Q: A proline on one of the target's helices sits where the antibody's two chains meet. What surrounds it? The target is a VRR-NUC domain-containing protein from Alcaligenaceae, and the binder is an Fv.

Target sequence: MRESLIEAHGLRLLTAAGQLFLKFTSPARRSVPDRIRLAPIPPEHRELVARYVSFVELKATGKKPTAAQEREHARLRALGYDVRVIDSKAGVNDYVNEVTT

Starting design: VH: EVTLKESGPALVKPTQTLTLTCTFSGFSLTIRFRGVGWIRQPPGKALEWLANIRADDIKDYNPSLKNRLTISKDTSKNQVVLTMTNMDPVDTATYYCARVMTTLLLVWGQGTMVTVSS VL: DIQMTQSPSSLSASVGDRVTITCLASEDVLFPVAWYQQKPGKAPKLLIYAASYLMSGVPSRFSGSGSGTDYTLTISSLQPEDFATYYCQQYWLPPFTFGGGTKVEIK

Structure prediction before any mutation:
Amino acid sequence: MRESLIEAHGLRLLTAAGQLFLKFTSPARRSVPDRIRLAPIPPEHRELVARYVSFVELKATGKKPTAAQEREHARLRALGYDVRVIDSKAGVNDYVNEVTT
Amino acid sequence: EVTLKESGPALVKPTQTLTLTCTFSGFSLTIRFRGVGWIRQPPGKALEWLANIRADDIKDYNPSLKNRLTISKDTSKNQVVLTMTNMDPVDTATYYCARVMTTLLLVWGQGTMVTVSS
Amino acid sequence: DIQMTQSPSSLSASVGDRVTITCLASEDVLFPVAWYQQKPGKAPKLLIYAASYLMSGVPSRFSGSGSGTDYTLTISSLQPEDFATYYCQQYWLPPFTFGGGTKVEIK
Repeated sequence: MRESLIEAHGLRLLTAAGQLFLKFTSPARRSVPDRIRLAPIPPEHRELVARYVSFVELKATGKKPTAAQEREHARLRALGYDVRVIDSKAGVNDYVNEVTT
Repeated sequence: EVTLKESGPALVKPTQTLTLTCTFSGFSLTIRFRGVGWIRQPPGKALEWLANIRADDIKDYNPSLKNRLTISKDTSKNQVVLTMTNMDPVDTATYYCARVMTTLLLVWGQGTMVTVSS
Repeated sequence: DIQMTQSPSSLSASVGDRVTITCLASEDVLFPVAWYQQKPGKAPKLLIYAASYLMSGVPSRFSGSGSGTDYTLTISSLQPEDFATYYCQQYWLPPFTFGGGTKVEIK
């Protein structure tokens, strides 16, 4: 069975279960897994998961997310994921301090 | 145990400003995901979301009421305050505050009935 | 704004009946849909988040389903304590709109 058929089957089943099954790419890092699965996080676990997983949008100083980015950020937040928008070195320092202490 | 309690006047005259306070316990607004929201329900009618405030002071308002609503917090007192200007008899409702995790309304207060009449 | 159109607005049912309530969104929401139960004179109680995930302590006779625009709450075998008004809500984009409610009454 071809890999594309296996992948499509998984996408269909996970989408029906209300979960995201997104392409996972890292241009600077080869051989990452093909997909990341994001399930809705139970409310009681959201703060715990945020200690280990964040989605971070980096912007030039003073720049804000586009409307399209804000809609995607809203979807991830509604599923319980931590989504950060950082536009400065000071903001990065604060974020790093928060997640490493 | 998480609890929330709404307080404010039971009767407001038309054109007056309503100020409601939500006092909560069992959580604090010091952690980013935590928030408090306000919802109202006119007698016999559906729920209407009004506003949210998060621990990082991010606020969302119902656009249909944005020019009338102000939400603020006092983290040290475990309180959130909603102010609504220019009250009208159509604003008669039970007002609820609720614990919010990002945008999900987890735990609701008992509600406070506010009647707007002359 | 995302509108949530809930149906029916009321229904009469007997203990043991299977009850189905639907909620239609005016655009694809893709899972951030919650269901609440409200008894007379009481605050709403969250039953289901993310369309199909039960809150802790909610009886397994409650289930949610749907994706995109069409969402359903089902009570597989109605119990006396289930007579209440049920609301759907989308919690993706503000305003976080509720459906009009469905009153479930004893037949």

A: Every structure and binding effect described here is computed, not measured. Antibody residues carry a VH or VL label, target residues carry none, and numbering is sequential along each chain. That proline, P43, lies against VH L106, VL Y49 and VL M55. CDR-H1 covers a charged patch of R46, E47, D82 and R84. VL spans the helix from R71 to A78 and the loops around Q19 and P40.

Q: How does a candidate with VH F33N, VH R54K and VL L30E compare with the start?

A: Predicted binding is essentially unchanged. VH N33 trades the ring's packing against R46, E47, A50 and D82 for a hydrogen bond to D82. VH K54 drops a like-charge approach to R77, and VL E30 adds a salt bridge to R75. Gains and losses may cancel, and the start remains the running best.

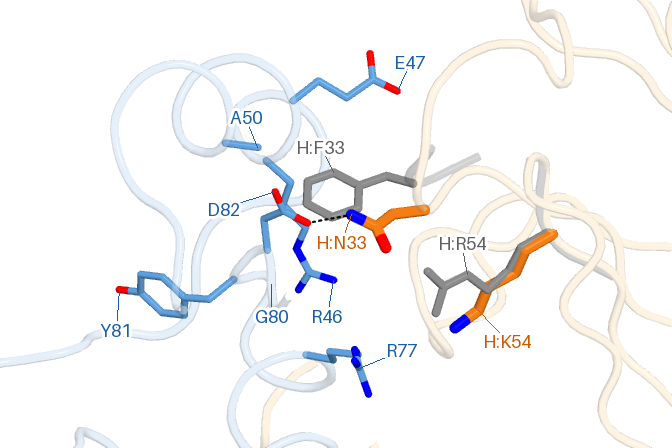
VH F33N and VH R54K near R46, E47, R77 and D82, with old side chains gray, new ones orange and target residues blue. The close-ups each come from a single predicted structure, whose polar contacts are dashed; the text follows the consensus of the predictions, so the two can differ.

Q: What about VH F33L, VL L30T and VL L93E?

A: This candidate ranks lower. It has no reliable pose, so any explanation is tentative, but it alters both the VH F33 ring beside R46 and the VL leucine resting on R75.

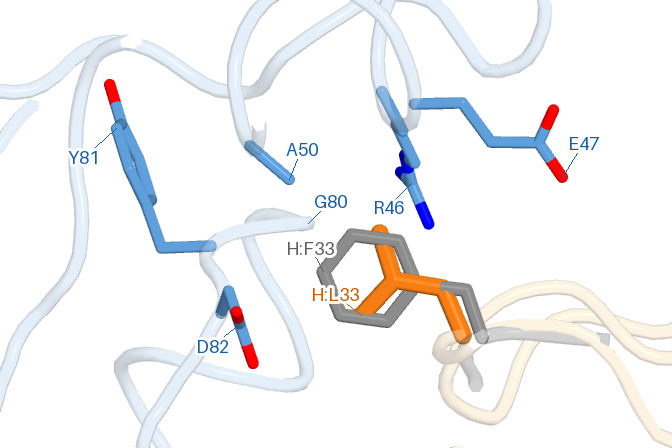
VH F33L beside R46, E47, A50 and D82.

Q: And VH L104N with VL L30Q and VL Y49T?

A: Predicted binding is greatly reduced, and the complex cannot be placed with confidence. VH L104 only grazes the target, whereas the framework residue VL Y49 covers P42 and P43, so losing that ring is a plausible cause.

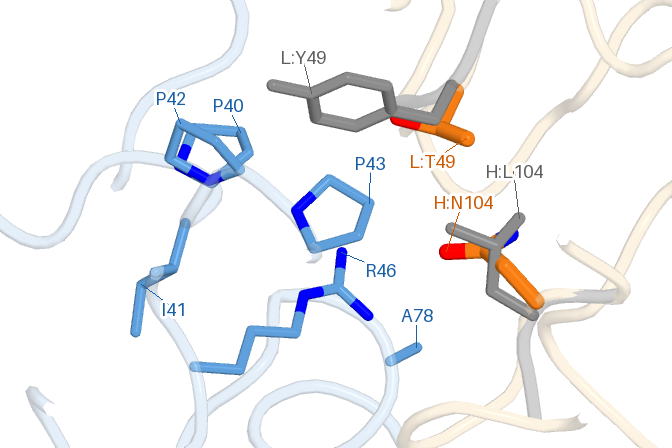
VL Y49T and VH L104N overlaid on the starting pose, near P42, P43 and R46.

Q: What do VH R34Y, VH M101N and VL L30F do?

A: They leave the ranking about level. VH Y34 gives up the salt bridge to E47 and hardly reaches it. In CDR-H3, VH N101 replaces methionine's packing with hydrogen bonds to the P43 backbone and, through its own backbone, to R46, which may compensate. VL F30 lies against R75 as the leucine does.

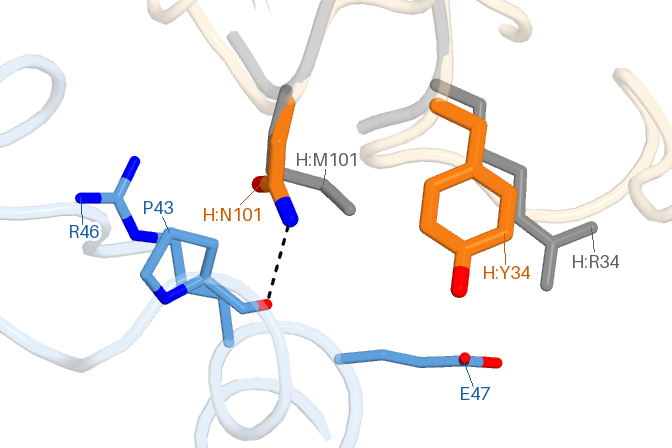
VH M101N and VH R34Y with P43, R46 and E47.

Q: Suppose VH R34Y comes with VL L30I instead?

A: The pair underperforms in silico, with no dependable pose. The E47 salt bridge may be missed more without VH N101, or isoleucine may fit R75 poorly.

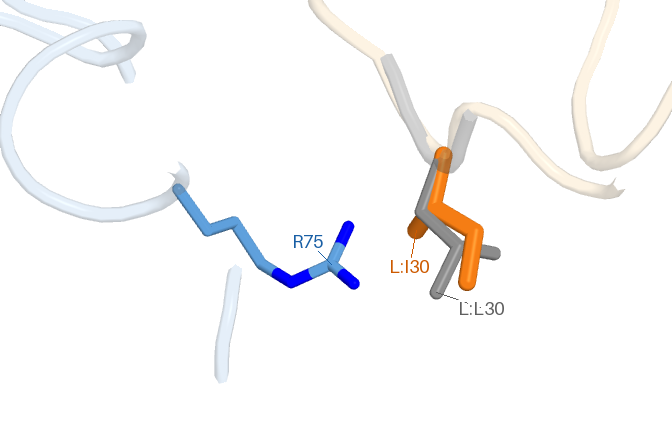
VL L30I next to R75.

Q: How do VL Y49W, VL Y53M and VL W92D fare?

A: They rank far lower, and the new contacts are uncertain. In the start, VL Y53 hydrogen-bonds to Q19 and the A17 backbone, while VL W92 lies across R71, A74 and R75. Methionine lacks the hydroxyl and aspartate the broad ring, so both patches probably suffer.

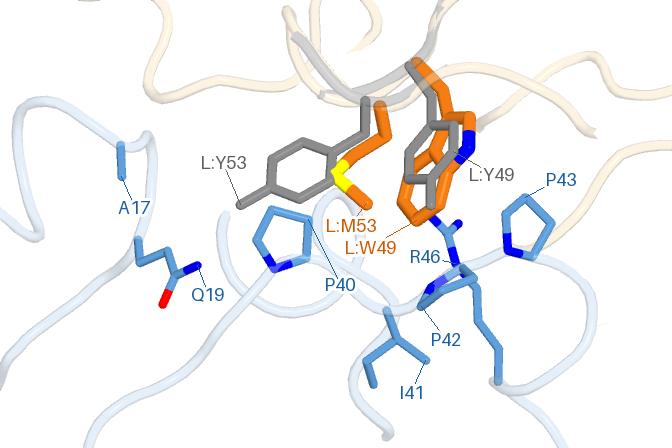
VL Y49W and VL Y53M overlaid on the starting pose, near A17, Q19, P40 and P43.

Q: What happens with VH R32Y, VH F33R and VL Y91L?

A: The modelled interaction gets much weaker, without a trustworthy pose. Possible reasons are that VH Y32 cannot keep the salt bridge to D82, VH R33 brings positive charge toward R46, and VL L91 removes a ring from A78.

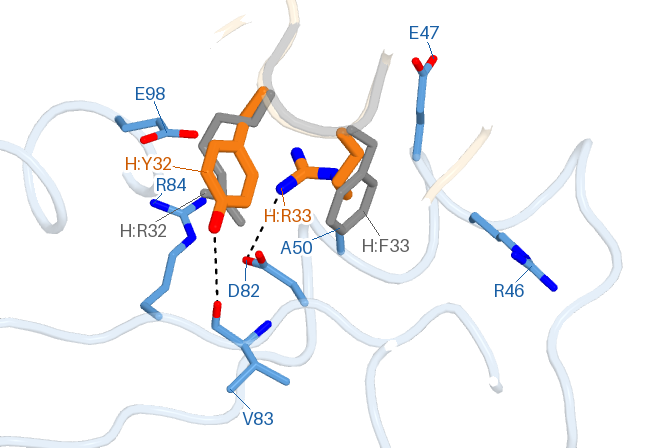
VH F33R and VH R32Y near R46, E47, D82 and R84.

Q: And the CDR-H1 neighbours VH F33I and VH R34N?

A: Predicted binding is improved, and this becomes the running best. VH I33 keeps the ring's contacts with R46, E47, A50 and D82, while VH N34 turns the E47 salt bridge into a hydrogen bond. VH R54 also settles against R77. The smaller side chains may let the loop seat more comfortably.

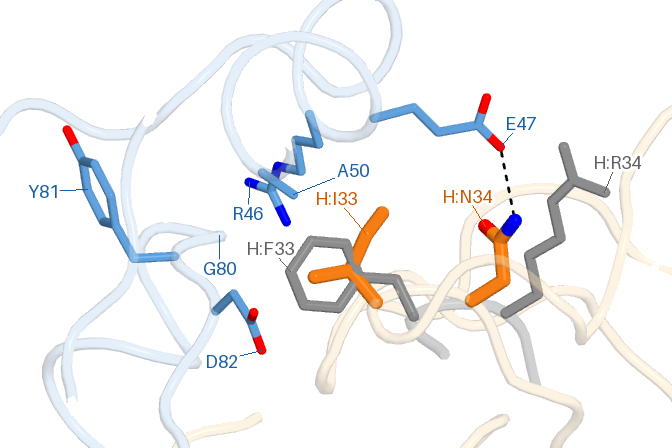
VH F33I and VH R34N facing R46, E47, A50 and D82.

Q: On that background, what of VH N34Y, VH M101N and VH L106D?

A: This candidate outperforms the running best in silico, and all three changes carry forward. VH Y34 keeps a hydrogen bond to E47 and adds packing there. VH N101 retains methionine's contacts and adds a hydrogen bond to the P43 backbone, while VH D106 still touches P43. These gains seem to outweigh losses that include a salt bridge from VH R99 to E47.

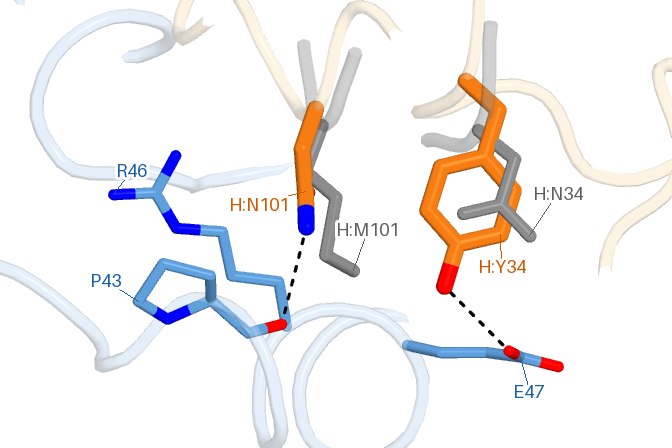
VH M101N and VH N34Y around P43, R46 and E47.

Q: How about VH T102V, VL F31Y and VL Y49T?

A: Together they are predicted to impair binding. VH V102 packs as the threonine does, and VL Y31 gains a hydrogen bond to the A16 backbone. But VL T49 leaves P42 and scarcely reaches P43, and VL Y53 swaps its bonds to A17 and Q19 for one to E44. That disruption probably dominates.

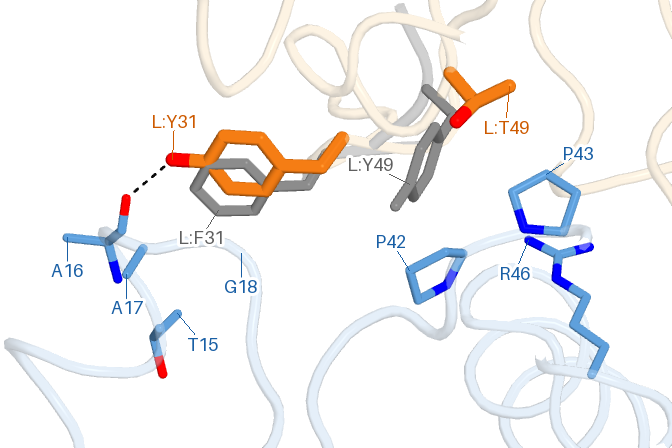
VL F31Y and VL Y49T with A16, G18, P42 and P43.

Q: What follows from VH I33L, VH Y34D and VH D106G?

A: Predicted binding is sharply reduced. VH L33 still packs, but VH D34 puts a negative charge beside E47 where tyrosine offers a hydrogen bond, a likely source of repulsion. VH G106 loses touch with P43, and VH N101 loses its bond to that residue's backbone.

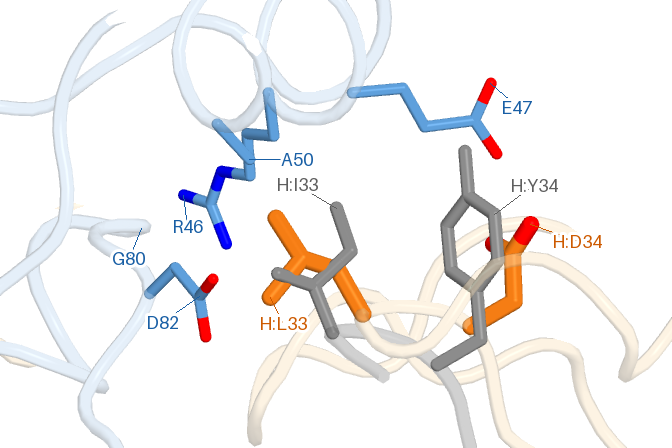
VH I33L and VH Y34D near R46, E47 and D82.

Q: And VH D106N, VL Y49D and VL Y53R?

A: The candidate ranks far lower. VL D49 gains a salt bridge to R46 but leaves P42. VL R53 touches P42 in place of A17, Q19 and P40, and VH N106 only brushes P43. A new charge pair apparently cannot replace aromatic rings on this proline-rich surface.

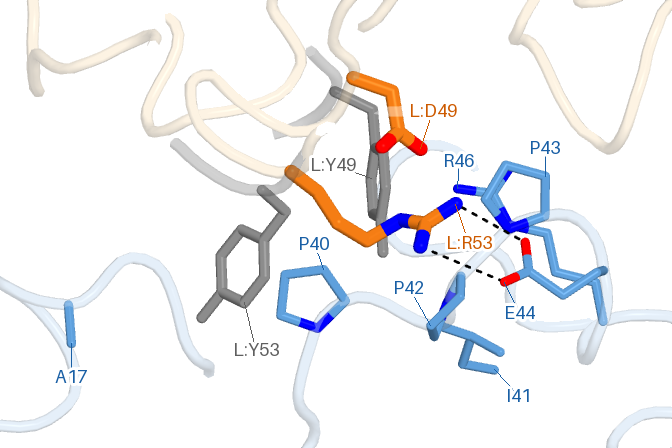
VL Y53R and VL Y49D by P40, P42, P43 and R46.

Q: Where do VH N101E, VL V29Y and VL W92D land?

A: Far below the running best, with no pose firm enough to read. Glutamate may disturb the hydrogen bonds of VH N101 and repel nearby E47, while VL D92 removes the ring covering R71, A74 and R75.

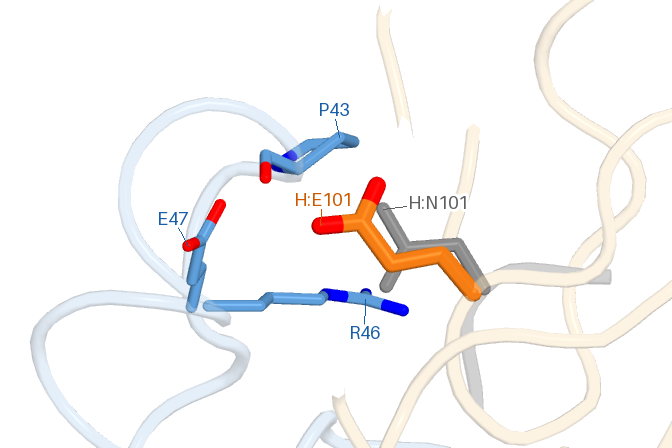
VH N101E with P43, R46 and E47.

Q: What about VH T102Q, VH D106R and VL L30V?

A: The modelled interaction becomes much weaker. VH Q102 adds a hydrogen bond to the Y81 backbone, and VH R106 still meets P43. However, the shorter VL V30 nearly loses R75, and the backbone bonds from VL positions 29 and 30 to that arginine disappear. This may contribute, though the contacts do not clearly explain so large a drop.

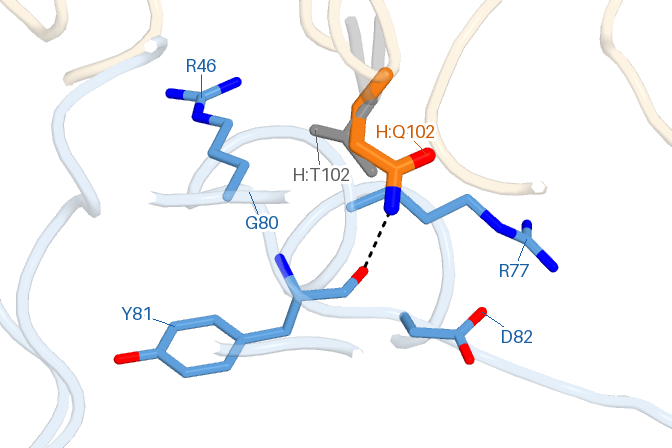
VH T102Q near R77, G80 and Y81.

Q: How does the set VH R32L, VH I33D and VL L93E do?

A: It underperforms badly in silico. VH L32 still rests on R84, and VL position 93 stays peripheral. VH D33 is the likeliest cause, since it abandons isoleucine's packing on R46 and E47 and sets an acid beside D82.

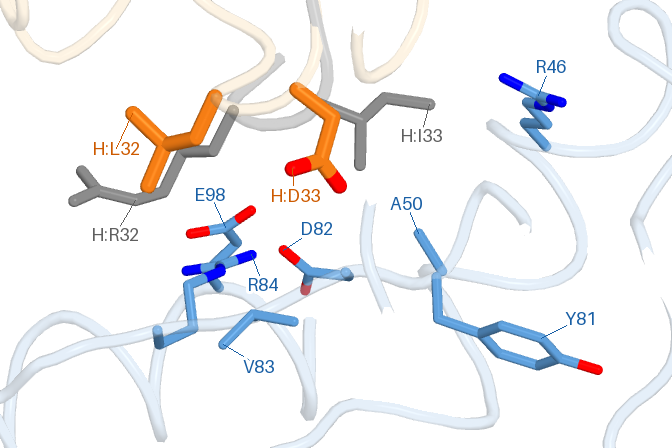
VH I33D and VH R32L near R46, D82 and R84.

Q: And VH R32L with VH L104Y and VH D106A?

A: These are predicted to impair binding severely, and the pose is unresolved. A bulky VH Y104 might crowd P43 and R46, while VH A106 offers P43 less to touch. VH L32, which cannot hydrogen-bond through its side chain, may also matter.

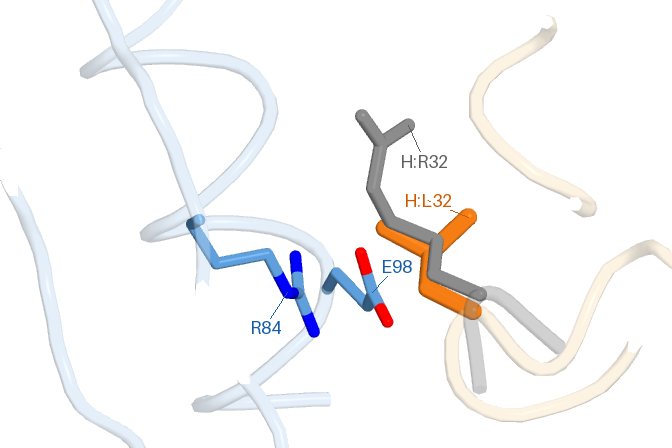
VH R32L beside R84 and E98.

Q: What do VH N101Y, VH D106F and VL S56V give?

A: A much lower rank. VH Y101 reaches G80 and bonds to its backbone, but forfeits asparagine's hydrogen bonds to P43 and R46. VH F106 stays on P43, and VL position 56 still only skims E44. Two added rings may be too bulky here.

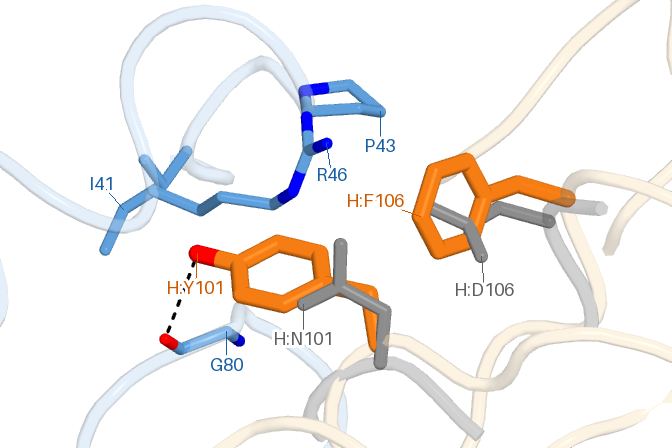
VH N101Y and VH D106F around P43, R46 and G80.

Q: What about VH R32S, VH T103S and VL P32I?

A: The modelled interaction gets stronger, and all three are kept. VH S32 removes a positive charge from beside R84 and hydrogen-bonds to both D82 and R84. VL I32 extends proline's packing on A78 to R75, while VH position 103 remains marginal. Charge relief and extra packing probably outweigh a few contacts lost at P43, R75 and R77.

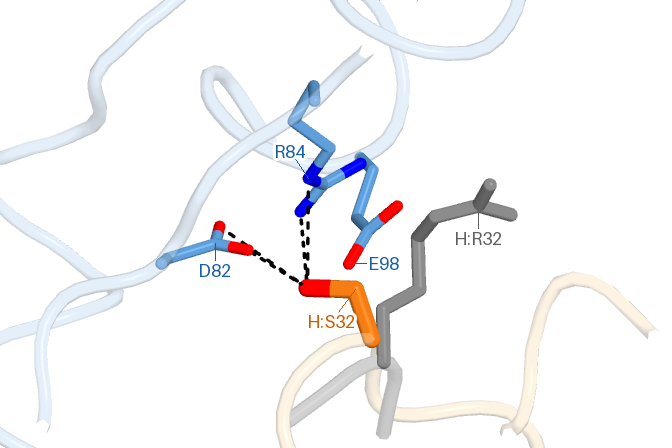
VH R32S with D82, R84 and E98.

Q: Which candidate is best overall?

A: That one, which ranks far above the start. It carries VH R32S, F33I, R34Y, M101N, T103S and L106D, plus VL P32I.

Its sequence: VH: EVTLKESGPALVKPTQTLTLTCTFSGFSLTISIYGVGWIRQPPGKALEWLANIRADDIKDYNPSLKNRLTISKDTSKNQVVLTMTNMDPVDTATYYCARVNTSLLDVWGQGTMVTVSS VL: DIQMTQSPSSLSASVGDRVTITCLASEDVLFIVAWYQQKPGKAPKLLIYAASYLMSGVPSRFSGSGSGTDYTLTISSLQPEDFATYYCQQYWLPPFTFGGGTKVEIK

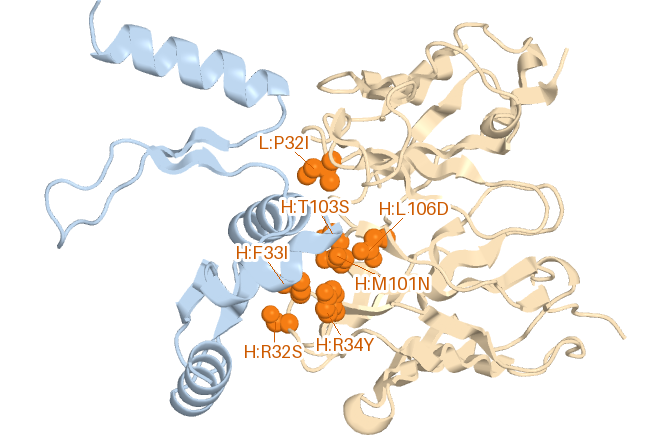
The whole final complex, with the target pale blue, the binder pale orange and side chains that differ from the start as orange spheres.

Q: So what does this target want from a binder?

A: Because changes come in groups, each position's role is inferred. On the charged patch, the predictions favor neutral side chains: small and polar at VH 32 for D82 and R84, isoleucine at VH 33, and a hydrogen-bond donor at VH 34 for E47. Tyrosine serves there when paired with VH N101, whose compact shape allows bonds to P43 and R46.

In VL, they favor tyrosines at 49 and 53 over the stretch from P40 to P43, with tryptophan at 92 and hydrophobic residues at 30 and 32 along the helix from R71 to A78. They disfavor removing those rings, placing acids at VH 33 or 34, and adding bulk at VH 101 and 106 together. An extra salt bridge does not appear to repay lost packing.